Substitutions in a minibinder against a cyclic nucleotide-binding protein

The target was a cyclic nucleotide-binding domain-containing protein from Alphaproteobacteria, and the sequence used may represent a single domain of it. Its site was a mostly helical surface where nonpolar side chains lay beside several charged ones.

Target sequence: MIPADLAARALALGVHPPFDRLSAAELLLVARYFRRRVHAPGEIVLPAGQVAERLMVVMDGTALVADGPASSVFDAASTLFGLPIRADYRAGPDGAEILSLARPHLFTLARECPDFIVGFLSFEAGSA

Starting minibinder, 76 residues: NKKNIPLYDDEDFDLFMEFMAMIYMGQQGKSTLEQLEELYDSLQDAIDEADHPIVIATFRRLQRSVMKVYRKKAAQ

Predicted structure:
């Protein structure tokens, strides 16, 4: 039995590259491991200097990094490669609704779906 | 097979992630042309040694990404 809210979460995730490279079945399997949080305007989402323990997906609102717009999926380099976050990520002026995925689940996806993880390289190139 | 069989052994997955990181650094403009040439060659070695068709295809995709970064840097 698939809960209706889980199916809705999977569909919503699937519109965000590189999650659009996952099948519906793969999205449903991973969707239960995402944690949802609503962030107040200006709230720190990921602090600089640490390695990101969770990959963040902005479902509504915006995120900012170093006073500019952040990608809707962040910080992929920190979460995938263990690089320290270079600047604070904050919720924008209208806040942010964020789904996040812990690093162990992200690496499970990387082992199972290499095409998904390779998609981050195309995504990151566009944000340089 | 009724169990999930990993596409990578631990060494191939470690190589995959190292290649990913090195391409990312190249995309950030932090690699020389020589480093990108070495990365291309390392990917070729990994392709030649890999057995699983999906791993081979993935490494070839990474190698095409290296070429894209290389051409962009070489064109100035």

All structures and changes in binding described here were predicted by computation, and none was measured experimentally.

In the starting model, the binder's first helix laid Phe16, Met20 and Tyr24 across a nonpolar patch that included target Phe81, Ile117, Val118 and Leu121. The binder's N-terminal loop ran past target Arg111 and Pro114, and its third helix reached target Asp115 and Val118. Each step was built on and compared with the current lead, initially the starting design.

Step 1, Tyr8Pro, left predicted affinity about the same. In the binder's loop, the tyrosine had rested against target Arg111 and Pro114, whereas proline found no lasting partner. The pose shifted, with binder Asn4 forming hydrogen bonds to the backbone of target Asp115 and Phe116, and binder Leu62 leaving target Val118. Gains and losses may have cancelled, and the substitution was not kept.

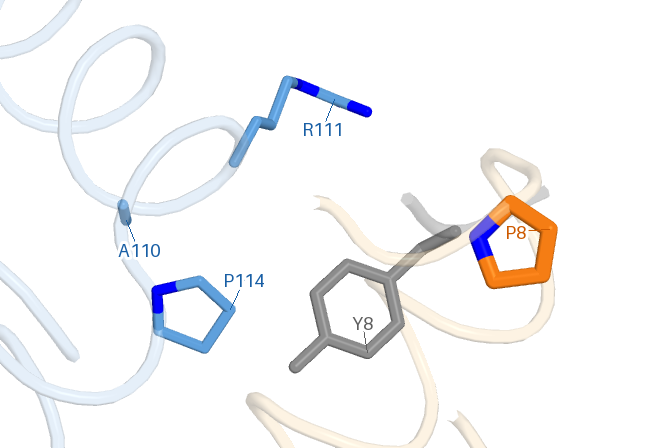
Tyr8Pro near target Ala110, Arg111 and Pro114, with the old side chain in gray, the new one in orange and target residues in blue. The close-ups each come from a single predicted structure, whose polar contacts are dashed; the text goes by what most predictions agree on, which may be fewer bonds.

Step 2 combined Met17Ile and Met20Phe and ranked far worse. On the first helix, Met17 had touched target Phe81 and Phe107, while Met20 had sat among target Phe81, Ile117, Val118 and Leu121. The variant could not be placed reliably on the target. Flexible methionines may fit this patch better than a branched chain or a rigid ring, but the two effects could not be separated.

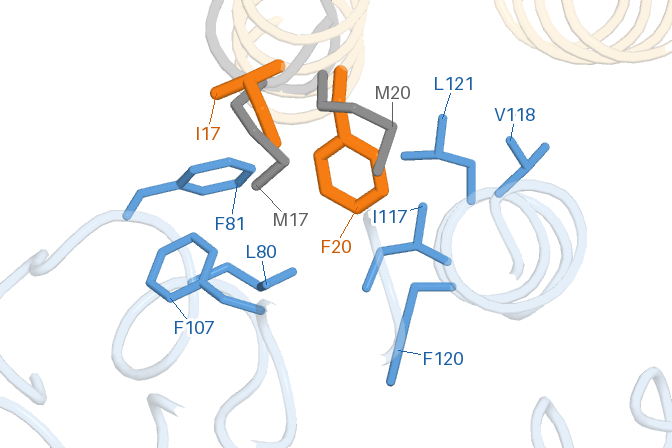
Met17Ile and Met20Phe with target residues including Phe81, Phe107, Ile117, Val118 and Leu121.

In step 3, Ala21Tyr was predicted to stabilize the complex. Alanine on the first helix had reached only target Phe81, and tyrosine met both Phe81 and Leu83. A side chain larger than a methyl group probably covered this nonpolar surface more fully. The variant became the current lead.

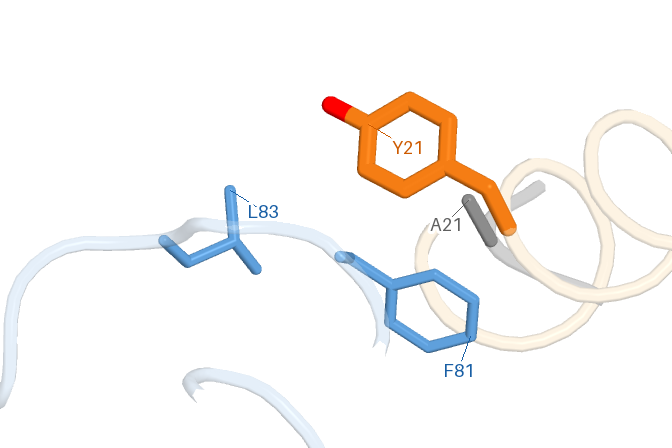
Ala21Tyr beside target Phe81 and Leu83.

With Ile5Ser in step 4, predicted affinity increased greatly. Isoleucine had only grazed target Glu112, but serine settled against it. Further along the loop, binder Pro6 gained contact with target Glu112 and Pro114, and the backbone of binder Leu7 gained a hydrogen bond to target Arg111. Binder Tyr8 and Phe13 let go of target Pro114 and Ala110, respectively. The small polar residue may have allowed the loop to lie closer to this charged edge, and it was carried forward.

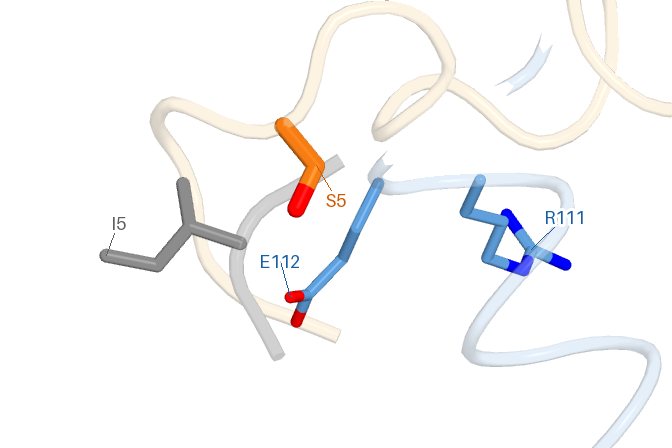
Ile5Ser beside target Arg111 and Glu112.

Step 5 introduced Tyr8Gly, which ranked level with the current lead and was not adopted. By now binder position 8 held target Arg111 through a backbone hydrogen bond, which glycine also made. The aromatic ring therefore appeared dispensable.

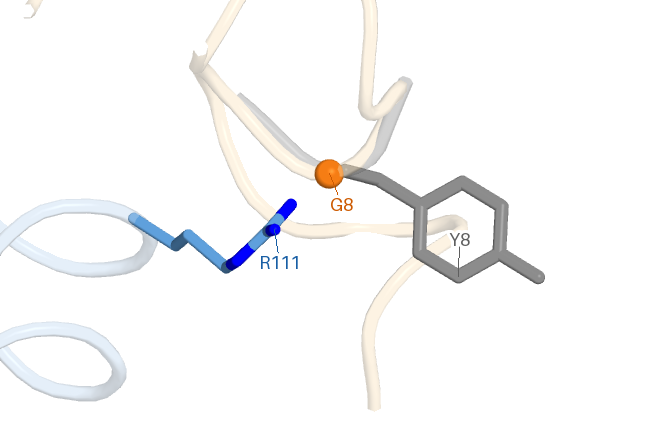
Tyr8Gly beside target Arg111.

Step 6, Leu7Asn with Asp10Arg, was predicted to destabilize the complex severely. Leu7 had nestled against target Arg111 and Pro114 and hydrogen-bonded to Arg111 through its backbone, while asparagine scarcely reached that arginine. On the first helix, the salt bridge from Asp10 to target Arg111 gave way to two positive charges close together. Lost packing and charge repulsion were both plausible causes, and this step alone could not apportion them.

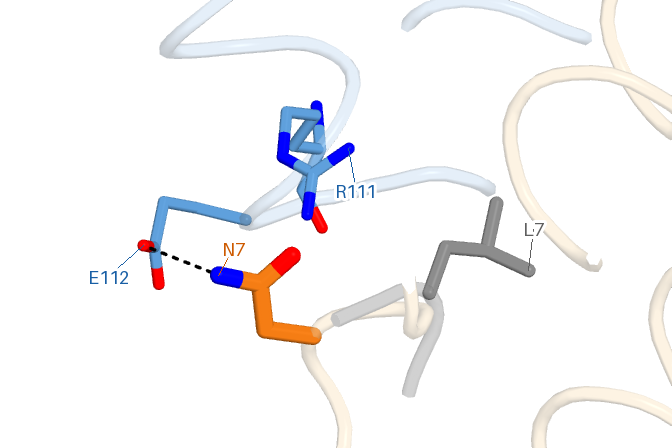
Leu7Asn near target Arg111 and Glu112, with the old binder laid onto the new pose.

Asp10Trp, in step 7, came out behind in the prediction. Tryptophan only brushed target Arg111, so the salt bridge was gone, as was the backbone-to-backbone hydrogen bond between binder Leu7 and that arginine. Bulk apparently could not stand in for a negative charge here.

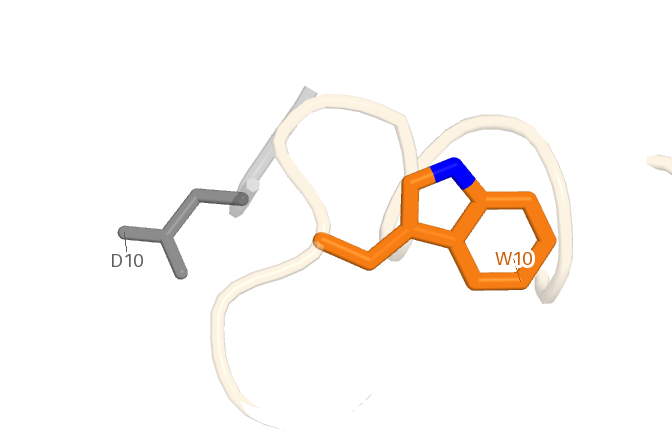
Asp10Trp, with the old binder laid onto the new pose and no target residue near enough to draw.

In step 8, Leu7Glu was expected to reduce affinity sharply. Glutamate held no consistent contact, giving up leucine's packing against target Arg111 and Pro114 and its backbone hydrogen bonds. Binder Pro6 also left target Glu112. Although an acid might seem a natural partner for the nearby arginine, this position seemed to need a nonpolar side chain to seat the loop.

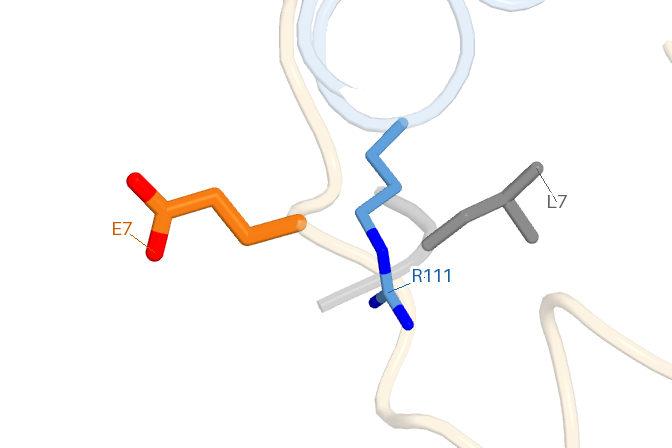
Leu7Glu near target Arg111, with the old binder superimposed on the new pose.

Step 9 paired Leu62Met with Ser65Leu and came out ahead in the prediction. On the third helix, methionine kept the contact that leucine had made with target Val118. Ser65 had lacked a regular partner, whereas Leu65 reached target Leu121. That added nonpolar contact could explain the gain, though neither substitution was tried alone. Both entered the current lead.

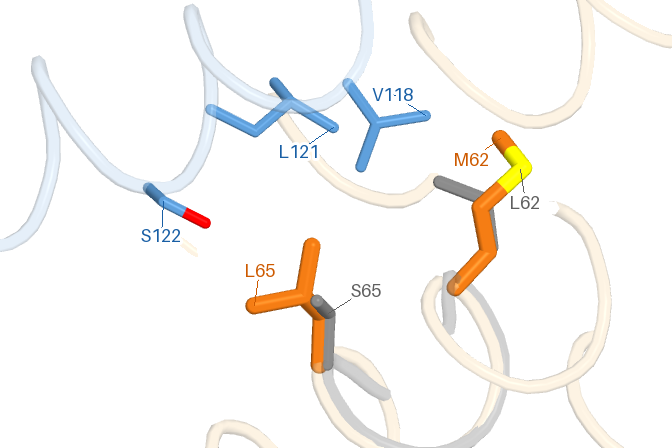
Leu62Met and Ser65Leu with target Val118, Leu121 and Ser122.

Step 10, Lys2Gln, ranked worse. Neither residue engaged the target in a sustained way from this position near the binder's N terminus. Even so, binder Pro6 lost its contacts with target Glu112 and Pro114, and binder Leu7 lost its hydrogen bond to the backbone of target Arg111. Contacts at position 2 did not explain why the loop loosened.

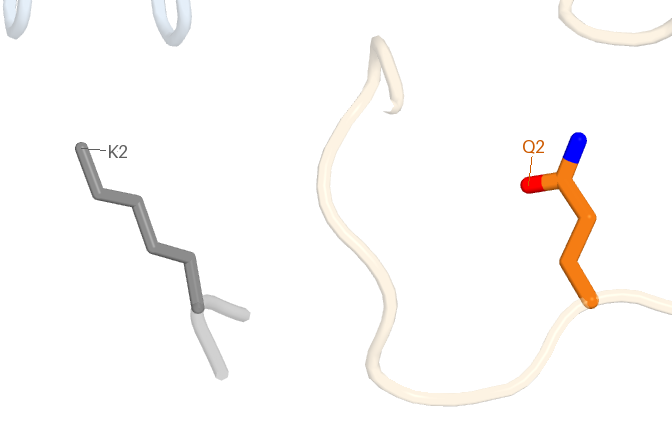
Lys2Gln, with the old binder laid onto the new pose and no target residue within drawing distance.

Predicted affinity was essentially unchanged by Tyr21Val in step 11. Valine stayed against target Phe81 but fell short of Leu83. This suggested that the earlier gain over alanine owed more to covering Phe81 than to reaching Leu83. Tyrosine remained in the current lead.

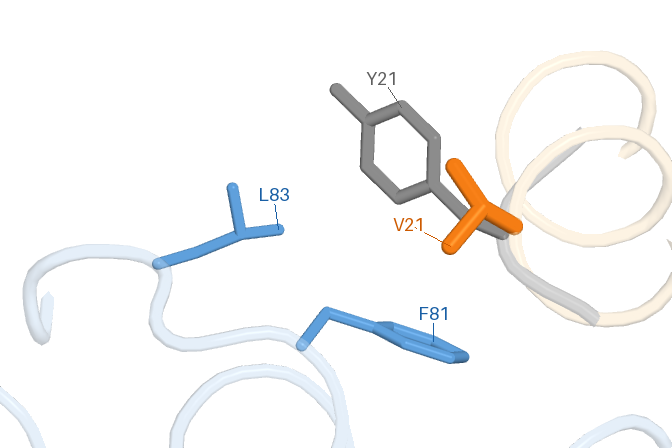
Tyr21Val beside target Phe81 and Leu83.

Step 12 brought Met17Val, and predicted affinity decreased. In the current lead, this first-helix methionine lay against target Leu80, while valine made only glancing contact with target Phe81. The shorter, branched side chain probably could not span the gap to the target.

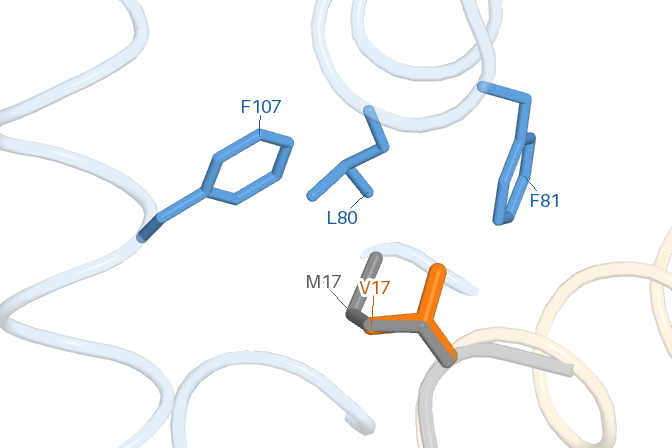
Met17Val with target Leu80, Phe81 and Phe107.

Arg61His, in step 13, fell far behind in the prediction. From the third helix, arginine had formed a salt bridge with target Asp115, hydrogen-bonded to that residue's backbone and to target Ser122, and leaned on target Val118. Histidine managed only a hydrogen bond to Asp115 and the Val118 contact, and the binder's loop also lost contacts at Pro6 and Leu7. Arginine's reach and charge seemed to outweigh any repulsion from nearby target Arg21.

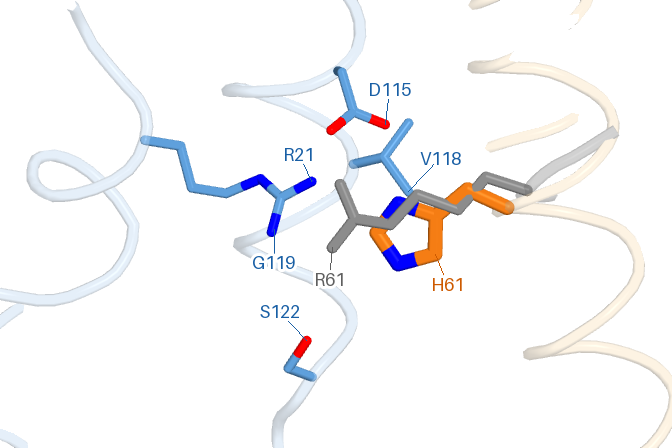
Arg61His with target Arg21, Asp115, Val118, Gly119 and Ser122.

In step 14, Pro6Asn was predicted to destabilize the complex. Proline had fitted against target Glu112 and Pro114, but asparagine merely skimmed target Arg111 and Glu112. Neighbouring binder Leu7 lost both its packing and its backbone hydrogen bonds with Arg111. Proline's ring restricts the backbone and may have held the loop in a shape suited to those contacts.

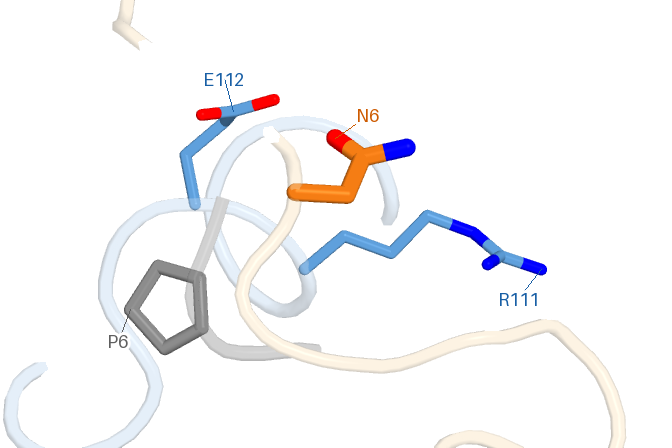
Pro6Asn near target Arg111 and Glu112, with the old binder overlaid on the new pose.

Step 15, Pro6Ser, ranked far worse than the current lead. Serine made only marginal contact with target Arg111, and binder Leu7 again lost its hold on that residue. This supported a need for proline's rigidity or nonpolar surface, though the contacts did not clearly show why serine cost more than asparagine.

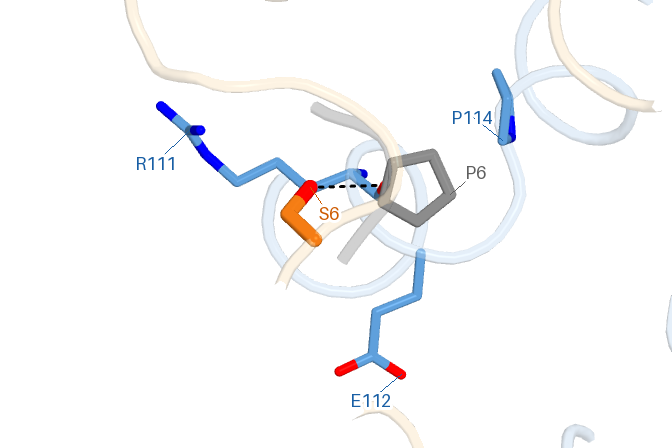
Pro6Ser with target Arg111, Glu112 and Pro114.

Tyr8Ala, in step 16, came out about even in the prediction and was not kept. Alanine preserved the backbone hydrogen bond to target Arg111, as glycine had, again suggesting that the side chain at binder position 8 mattered little.

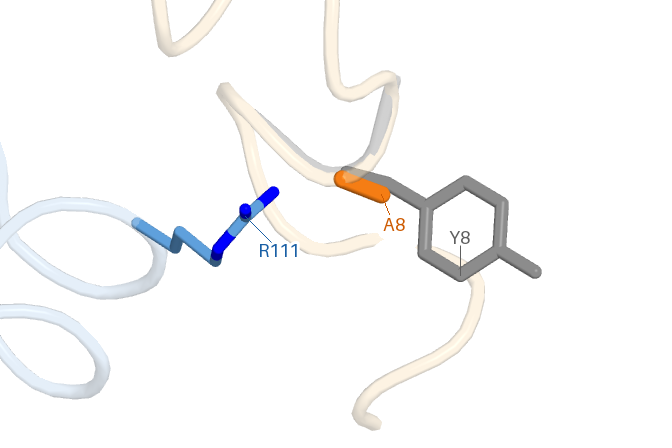
Tyr8Ala beside target Arg111.

The best design of the series was the one from step 9, carrying Ile5Ser, Ala21Tyr, Leu62Met and Ser65Leu. It ranked far better than the start, and its interface was predicted with confidence.

Final sequence: NKKNSPLYDDEDFDLFMEFMYMIYMGQQGKSTLEQLEELYDSLQDAIDEADHPIVIATFRRMQRLVMKVYRKKAAQ

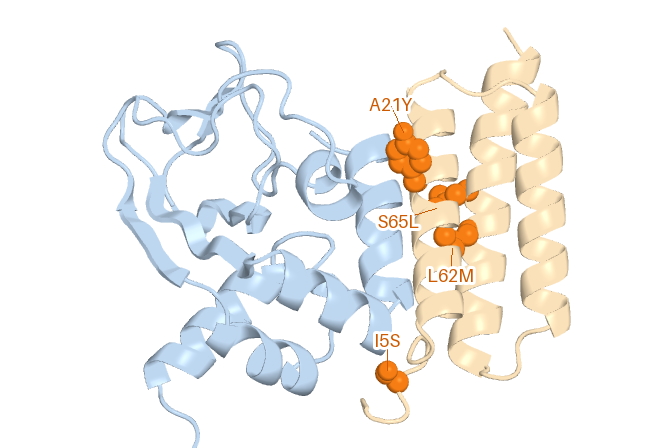
The whole final complex, with the target in pale blue, the binder in pale orange and side chains that differ from the start as orange spheres.

Along target Arg111, Glu112 and Pro114, the predictions favored a closely seated binder loop, with a small polar serine at position 5, proline at 6 and a nonpolar leucine at 7, backed by an acidic residue at 10 to pair with Arg111. Binder position 8 contributed through its backbone and tolerated small side chains, while lysine was preferred to glutamine at position 2 for unclear reasons.

Over the target's nonpolar patch, they favored long, flexible methionine at binder position 17 and something larger than alanine at 21, where tyrosine and valine ranked alike. Binder Phe13, Phe16, Met20, Ile23 and Tyr24 completed this face, though none was varied alone. On the third helix, the preferred set was arginine at 61, facing target Asp115 and Ser122, with methionine at 62 and leucine at 65 against target Val118 and Leu121. The predictions argued against polar replacements at binder positions 6 and 7, losing the negative charge at 10, shortening the side chain at 17 or 61, and exchanging the methionines at 17 and 20 together for stiffer residues.